Student: The target is a HicB family antitoxin from a bacterial type II toxin-antitoxin system: METLLQVDIEELENGEYLVTSHDLADLIAQGRTVAEALEIAADLARKLYESYKDRELPVPPIFTQSKPLKKASIPVNIP
The starting binder is a nanobody: QVQLVESGGGLVQPGGSLRLSCAASGFTLSNYNMAWFRQAPGKEREGVSWLMNSGGYTTYVDSVKDRFTISRHNANNTVYLQMNMLKPEDTAIYYCAASEGNYLSRLDDFWDYWGQGTQVTVSS

This is the structural model for those sequences.
Amino acid sequence: METLLQVDIEELENGEYLVTSHDLADLIAQGRTVAEALEIAADLARKLYESYKDRELPVPPIFTQSKPLKKASIPVNIP
Amino acid sequence: QVQLVESGGGLVQPGGSLRLSCAASGFTLSNYNMAWFRQAPGKEREGVSWLMNSGGYTTYVDSVKDRFTISRHNANNTVYLQMNMLKPEDTAIYYCAASEGNYLSRLDDFWDYWGQGTQVTVSS
């Protein structure tokens, strides 16, 4: 199942990008570009899902919801 | 090998302050995410404060916001937790933790290295 994680993206003074989420407070990711930070955040979200299940913790609602995706923006890193 | 040693715990009155230290050896602290966790008697270990390895991002559990400050001093390879306005509810063993990578999680099973803990007691 695919789910949509809402994230906040902040550019840090060192030029990196921080990704956090109100849907998933346990997720903090950082990357050199927005695209990298989002990739890291997605991987972390999957790891968090497995940890919640393995520890028998309450699974955050974002993992049991499905929303249609109609439009999106994709960050593209142009060398 | 990687070692983390906490110090600075003790007995303090409500409203008081303490500064915990976490000295690291066997690795360069600036390459690691750092965190403080605590465990009160009969309770599960809970996260207190987290610091990313770069970029300066810090976050706190709501119950300690505006009272606790995590900081990193790379020159002495030490992380601090400044605890102000201490309450009896802050009584716990405090643990320093470290993890690698360009992400961190508040969950304790995402942290690879742990110190032995230092006792903080806030008595009314």
Where does it sit?

Tutor: Against a strand and a neighbouring helix of the target. Binder loop CDR2 covers the target's L18, I28 and Q30. CDR3 runs along I28 to Q30 and reaches helix residues I40, L44, K47, L48, S51 and R55. Numbers simply count along each chain, not by an antibody scheme. Keep in mind that the structures and the binding outcomes are all computed; nobody has measured them.

Student: Start with L104R. In the parent, binder L104 pairs backbone to backbone with the target's I28 and packs against it. Good or bad for binding?

Tutor: Bad, and by a wide predicted margin. R104 keeps the backbone H-bond but loses the packing, and M52 loses its contact with Q30. S54 gains an H-bond to N14, which evidently doesn't compensate. Probably a charged side chain is a poor partner for greasy I28. The parent stays.

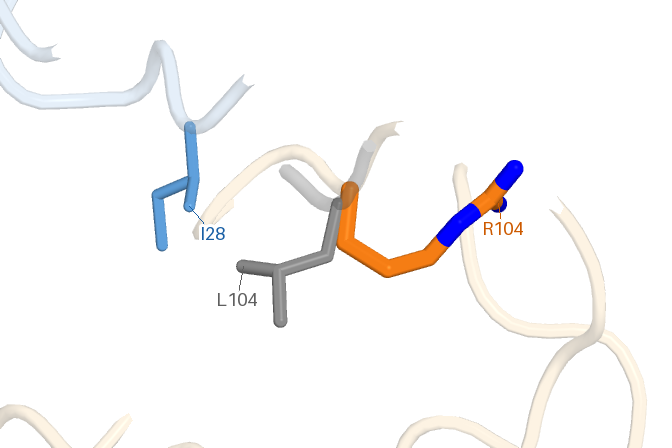
L104R beside the target's I28, with the old side chain gray, the new one orange and target residues blue. Only one of the repeated predictions is pictured each time, with dashes for its possible hydrogen bonds; a bond that most other predictions lack is treated as absent in the text.

Student: Next is R106W. R106 lies against D26 and I28 of the target. Does the mutant bind more tightly than the parent does?

Tutor: No, it is predicted to bind far less tightly. The mutant has no dependable modelled pose, so its contacts can't be read. One possible reason is that tryptophan has no positive charge to offer D26. The parent is unchanged.

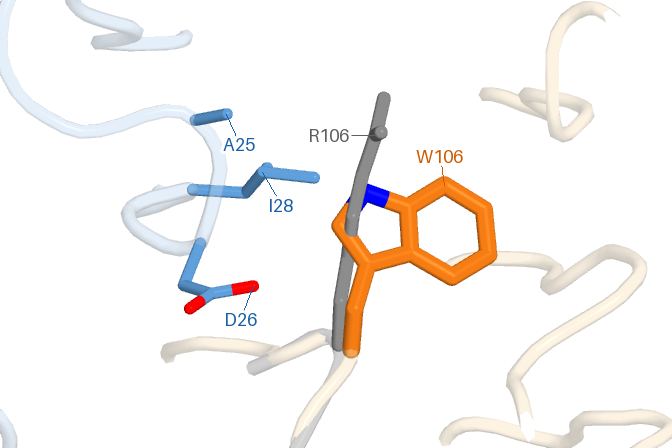
R106W near A25, D26 and I28 of the target.

Student: What is the expected affinity change for S105A? The serine's side chain H-bonds to the backbone of the target's D26.

Tutor: An increase, a plain one. Yet A105 only grazes D26, L44 and L48, and Y103 loses its H-bond to K47, so the contacts don't explain the gain. Perhaps a small, nonpolar side chain simply suits the spot near the two leucines. S105A is carried forward into the new parent.

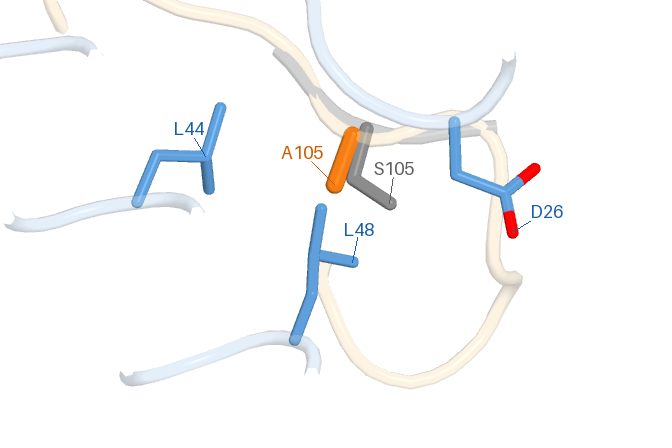
S105A near D26, L44 and L48 of the target.

Student: Now four mutations together: S54T, G55S, L104F and L107Y. S54 H-bonds to Q30 through both backbone and side chain, G55 sits lightly by L12, N14 and Q30, L104 pairs with and packs on I28, and L107 packs on D26, L48 and Y52. Good or bad for binding?

Tutor: Bad; the predicted loss is large. T54 keeps only the side-chain H-bond, S55 adds one to Q30, and F104 holds both I28 contacts. Y107 packs on D26, L48, S51 and R55 and H-bonds to S51. Meanwhile D108 loses its salt bridge with R55, D109 its H-bond to S51, and R106 its H-bond to the backbone of A25. The bulkier side chains may disturb their neighbours, but no single mutation can be blamed. The parent stands.

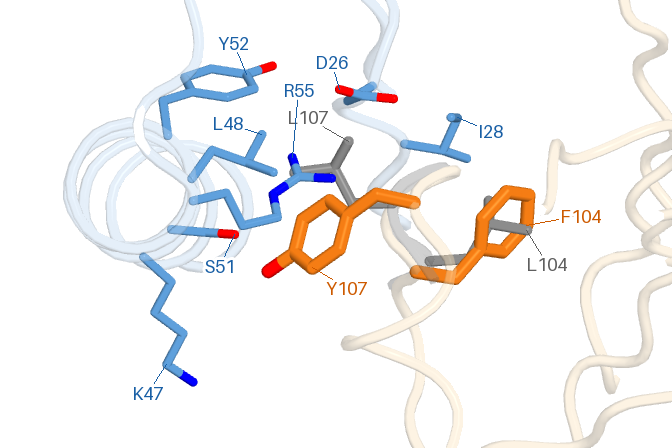
L107Y and L104F with D26, I28, K47, L48, S51, Y52 and R55 of the target.

Student: Y57W by itself, then. Y57 packs on the target's L18, T20 and I28. Does this mutant bind more tightly than the parent?

Tutor: No, less tightly, by prediction. W57 still packs on all three residues. The visible change is next door, where the S54 side chain trades its H-bond to Q30 for one to N14. That is a weak clue, and the contacts don't really account for the loss. The mutation is dropped.

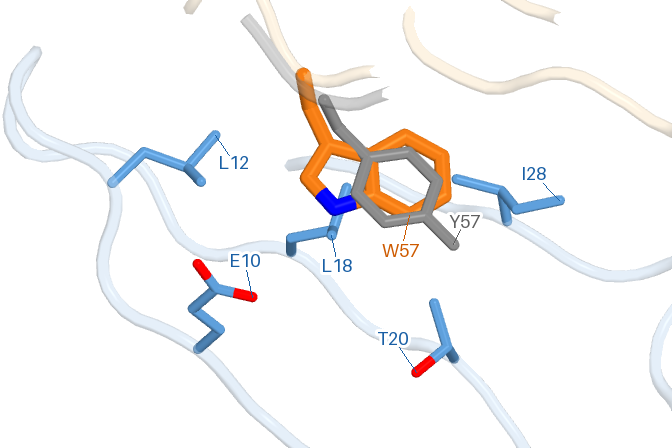
Y57W with E10, L12, L18, T20 and I28 of the target.

Student: What is the expected affinity change for S54G, Y103H, L104M and L107I combined? S54 has its two H-bonds to Q30, Y103 packs on A29, I40 and L44, L104 holds I28, and L107 covers D26, L48 and Y52.

Tutor: None to speak of. G54 keeps the backbone H-bond and loses the side-chain one, while H103, M104 and I107 keep the contacts of the residues they replace. Leucine, methionine and isoleucine are similar in size and greasiness, which probably helps. With no predicted gain, the parent remains.

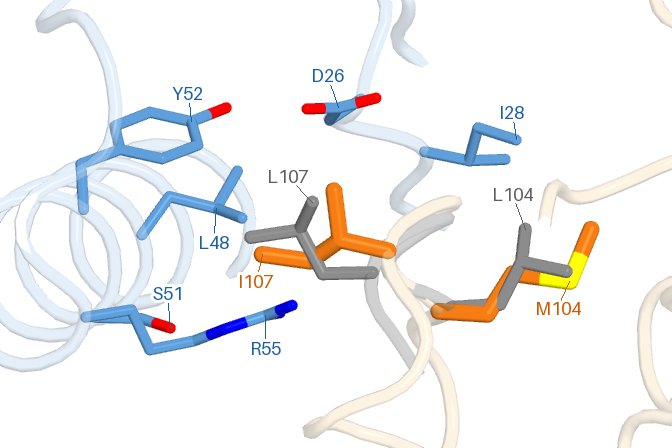
L107I and L104M with D26, I28, L48, S51, Y52 and R55 of the target.

Student: Consider N102K. N102 pairs backbone to backbone with Q30 and packs on I40. Good or bad for binding?

Tutor: Bad, a plain predicted loss. K102 keeps both contacts and gains a salt bridge with the target's E16, though it also sits near R32, a like charge. M52 no longer packs on I28, and that lost greasy contact may outweigh the new salt bridge. The parent keeps N102.

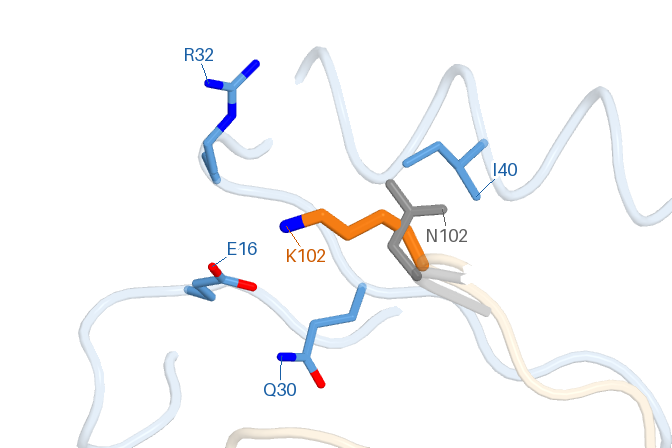
N102K with E16, Q30, R32 and I40 of the target.

Student: Then N102H, Y103F, D108N and F110L at once. N102 and Y103 make the contacts we've described, D108 forms a salt bridge with R55, and F110 packs on L44, K47, L48 and S51. Does that bind more tightly than the parent?

Tutor: No, far less tightly, according to the model. H102 and F103 keep their contacts, but N108 only brushes R55 and L110 only brushes L44 and L48. M52 also leaves I28, R106 loses its backbone pairing with D26, and D109 stops packing on R55. Losing a charge and an aromatic ring together plausibly hurts, though this mutant can't say which matters more. None of it is kept.

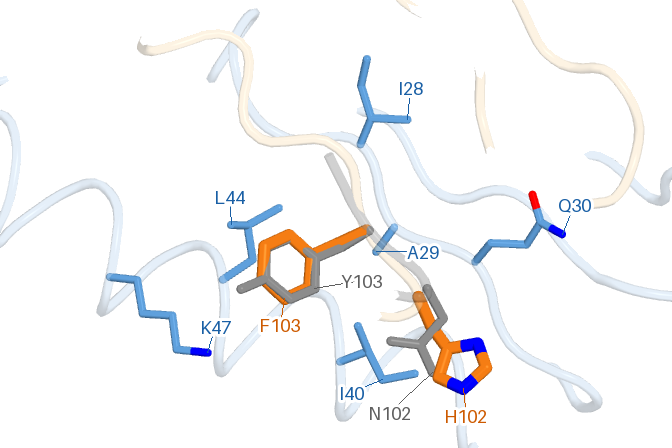
Y103F and N102H with I28, A29, Q30, I40, L44 and K47 of the target.

Student: What is the expected affinity change for M52V? M52 packs on I28 and Q30.

Tutor: A decrease, clear but not drastic. V52 has only light contact with L18, I28 and Q30, and S54 loses its backbone H-bond to Q30. Valine is probably too short to cover what methionine covers. M52 stays in the parent.

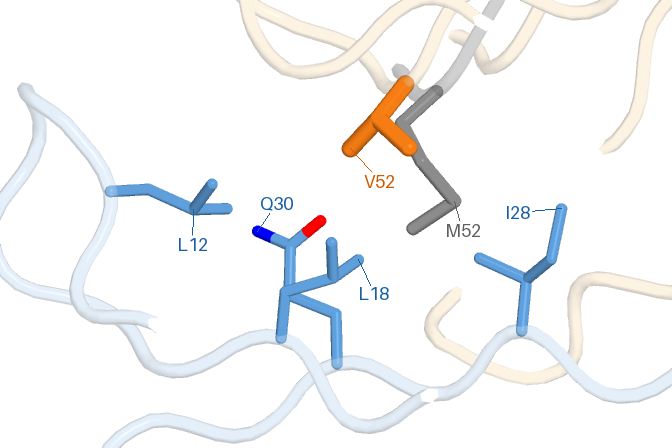
M52V with L12, L18, I28 and Q30 of the target.

Student: How about M52S, S54G, L104M and D109N? M52, S54 and L104 are as before, and D109 H-bonds to S51, packs on R55 and forms a salt bridge with it. Good or bad for binding?

Tutor: Bad, with a large predicted drop. S52 merely grazes Q30 and G54 holds nothing steadily. M104 keeps its I28 contacts, while N109 replaces the salt bridge with an H-bond to R55 and keeps S51. The likeliest weakness is the loosened CDR2, but the four came together. The parent is untouched.

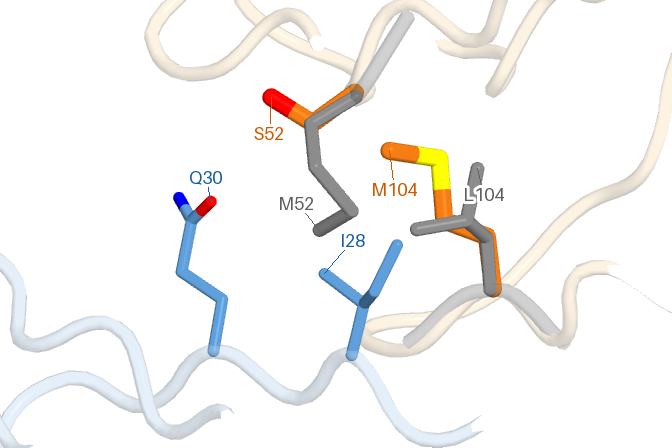
L104M and M52S with I28 and Q30 of the target.

Student: Try Y57L, N102Q, Y103S and F110I. Y57 packs on L18, T20 and I28, N102 on I40, Y103 on A29, I40 and L44, and F110 on L44, K47, L48 and S51. Does the mutant bind more tightly than the parent?

Tutor: No, it is expected to bind far less tightly. There is no trustworthy pose, so no new contacts can be described. Three aromatic side chains vanish at once, which may be too much packing to lose. The parent survives.

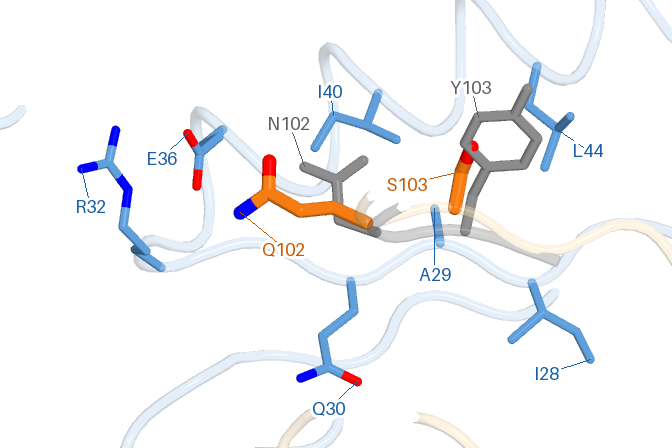
Y103S and N102Q with I28, A29, Q30, R32, E36, I40 and L44 of the target.

Student: What is the expected affinity change for N53Y, Y57W, Y103A and D109N? N53 has no steady contact with the target; the other three make the contacts already listed.

Tutor: An increase, a plain one. Y53 H-bonds to the target's E16 and packs on Q30. W57 packs on L18 and I28, A103 has only light contacts, and N109 swaps its salt bridge with R55 for an H-bond. The S54 side chain moves from Q30 to N14. Y53 is the most visible gain, perhaps because tyrosine offers both a ring and a hydroxyl, but nothing isolates it. All four mutations join S105A in the new parent.

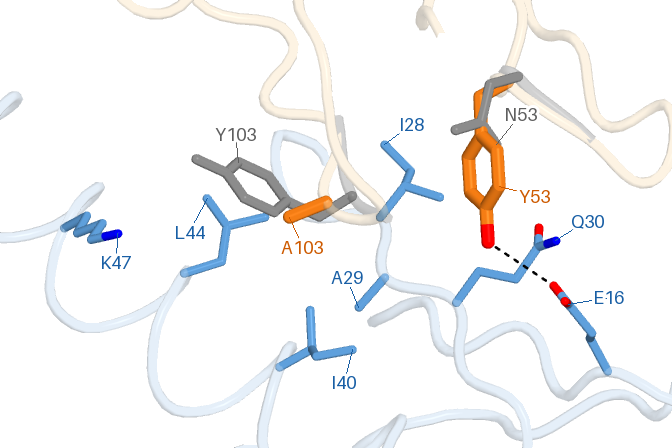
Y103A and N53Y with E16, I28, A29, Q30, I40, L44 and K47 of the target.

Student: On this parent, take N102K. N102 still pairs with Q30 and packs on I40. Good or bad for binding?

Tutor: Neither good nor bad, by prediction. K102 keeps those contacts and now forms a salt bridge with E36, again close to R32. S54 regains its side-chain H-bond to Q30 but loses those to N14 and, through its backbone, to Q30. Attraction to E36 and repulsion from R32 may roughly cancel. The parent keeps N102.

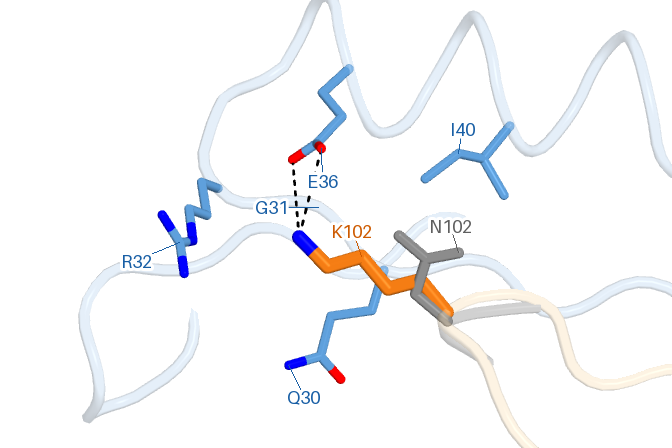
N102K with Q30, G31, R32, E36 and I40 of the target.

Student: And F110L alone, where F110 packs on L44, K47, L48 and S51? Does it bind more tightly than the parent?

Tutor: No, far less tightly, the model says. L110 just skims L48 and S51. N102 gains a side-chain H-bond to the backbone of Q30, but that doesn't rescue it. Leucine probably lacks the bulk to fill phenylalanine's place. F110 stays.

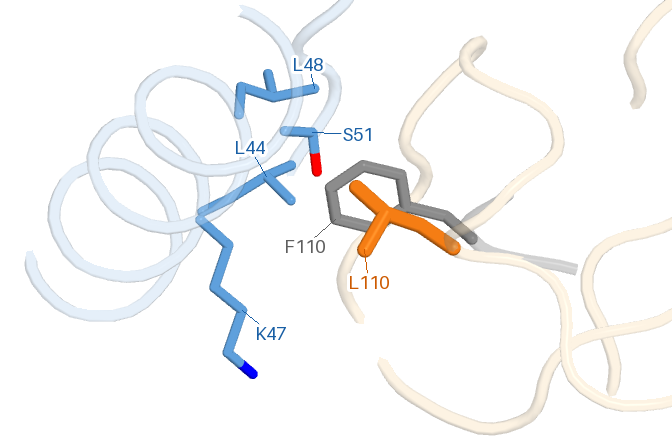
F110L with L44, K47, L48 and S51 of the target.

Student: What is the expected affinity change for E100R, N102K, R106K and D112A? E100 and D112 have no steady target contact, N102 is as before, and R106 pairs with D26 through its backbone and packs on D26 and I28.

Tutor: An increase, again a plain one. K106 keeps those contacts, also packs on A25 and H-bonds to its backbone. K102 forms the salt bridge with E36, near R32. R100 and A112 still touch nothing steadily. The swaps make the binder more positive, which may suit a site containing E16, D26 and E36, but the credit can't be divided. All four enter the new parent.

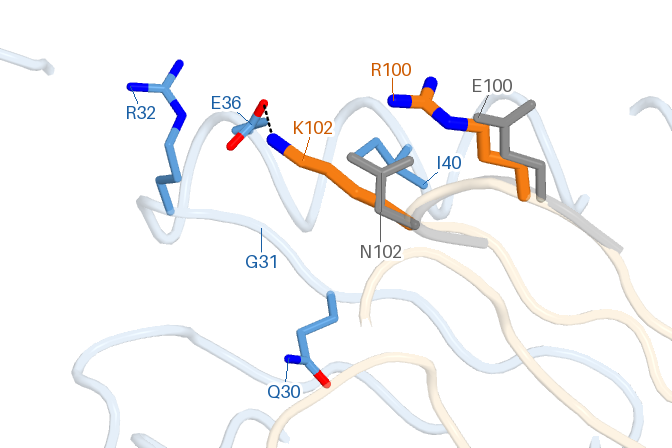
N102K and E100R with Q30, G31, R32, E36 and I40 of the target.

Student: Next, L29F, K106R, N109H and F110L. L29 has no steady contact, K106 holds A25, D26 and I28, N109 H-bonds to S51 and R55, and F110 packs on the helix. Good or bad for binding?

Tutor: Bad, a plain predicted loss. F29 still touches nothing steadily, R106 gives up A25, H109 loses its H-bond to R55, and L110 only skims L48 and S51. D108 also loses its salt bridge with R55. The shrunken side chain at 110 is a likely contributor, though not a proven one. The parent holds.

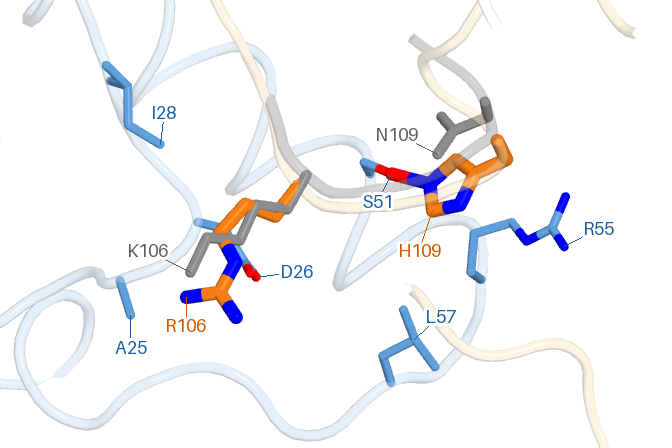
K106R and N109H with A25, D26, I28, S51, R55 and L57 of the target.

Student: Then Y53H, G55K, A105Y and F110Y. Y53 H-bonds to E16 and packs on Q30, G55 sits lightly by L12, N14 and Q30, A105 lightly by D26, L44 and L48, and F110 packs on the helix. Does this bind more tightly than the parent?

Tutor: No, far less tightly, as predicted. No reliable pose emerges, so the contacts can't explain it. Tyrosine may be too large where alanine sits at 105, but that is a guess among four mutations. The parent is unchanged.

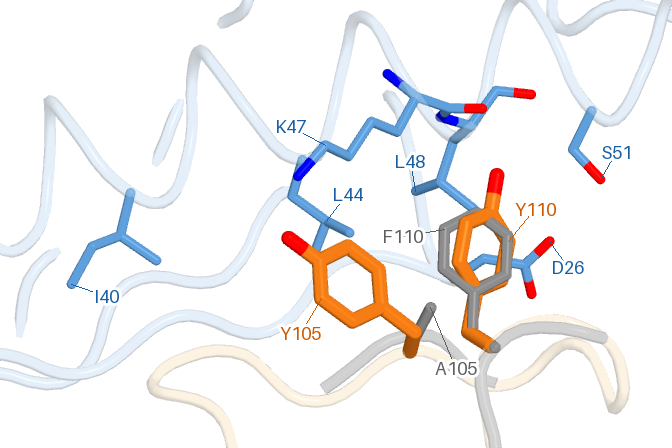
F110Y and A105Y, laid onto the parent's pose, with D26, I40, L44, K47, L48 and S51 of the target.

Student: What is the expected affinity change for M52S, S54G, K102N and L104M? M52 packs on I28, A29 and Q30, S54 H-bonds to N14 and through its backbone to Q30, K102 has its salt bridge with E36, and L104 holds I28.

Tutor: A decrease, and a large one. S52 H-bonds to Q30 but no longer packs, G54 has no steady contact, and N102 lacks the salt bridge. M104 keeps its place on I28. Replacing greasy methionine with small, polar serine probably costs packing, though its share is unknown. The parent stays as it was.

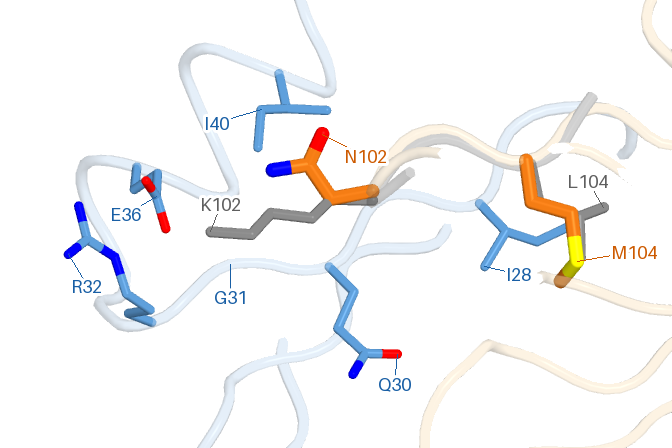
K102N and L104M with I28, Q30, G31, R32, E36 and I40 of the target.

Student: So which design is best overall?

Tutor: The current parent, predicted to bind far more tightly than the start. It carries N53Y, Y57W, E100R, N102K, Y103A, S105A, R106K, D109N and D112A: QVQLVESGGGLVQPGGSLRLSCAASGFTLSNYNMAWFRQAPGKEREGVSWLMYSGGWTTYVDSVKDRFTISRHNANNTVYLQMNMLKPEDTAIYYCAASRGKALAKLDNFWAYWGQGTQVTVSS

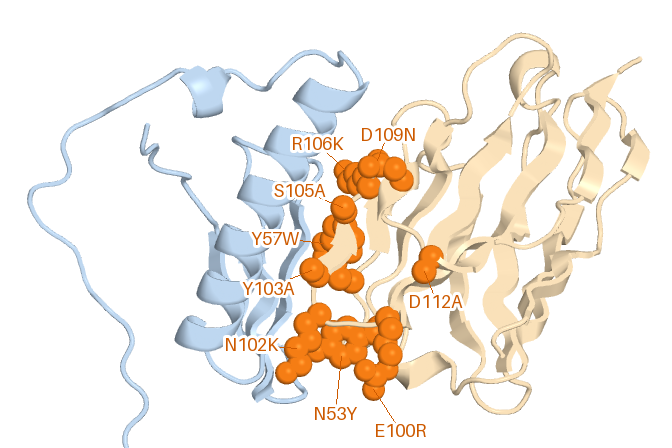
The whole complex, target pale blue and binder pale orange, with side chains that differ from the start as orange spheres.

Student: What does this target want from a binder?

Tutor: The predictions favor a greasy core. At 110 they want phenylalanine: leucine alone is costly, and isoleucine and tyrosine appear only in losing groups. At 104 they want an uncharged, greasy side chain against I28; arginine fails, while methionine is tolerated in one group. At 52 they favor long methionine over valine, and serine appears only in losing groups.

Student: And around that core?

Tutor: At 105, small alanine beats serine. At 106, a positive residue beside D26 looks better than tryptophan, with lysine in a winning group. At 107, leucine works and isoleucine is tolerated in company. D108 opposite R55 seems worth keeping, though its loss was never tested alone. At 109, both aspartate and asparagine can serve R55 and S51.

Student: Which positions are less settled?

Tutor: Tyrosine at 53, reaching E16 and Q30, looks promising but was never isolated. Tryptophan at 57 loses alone yet sits in a winning group, and lysine at 102 is worse, neutral or part of a gain depending on its surroundings. Position 103 accepts alanine in a winning group, so its ring seems dispensable there. What to avoid, on these predictions, is charge against I28, shortened side chains at 52 and 110, and several bulky changes at once.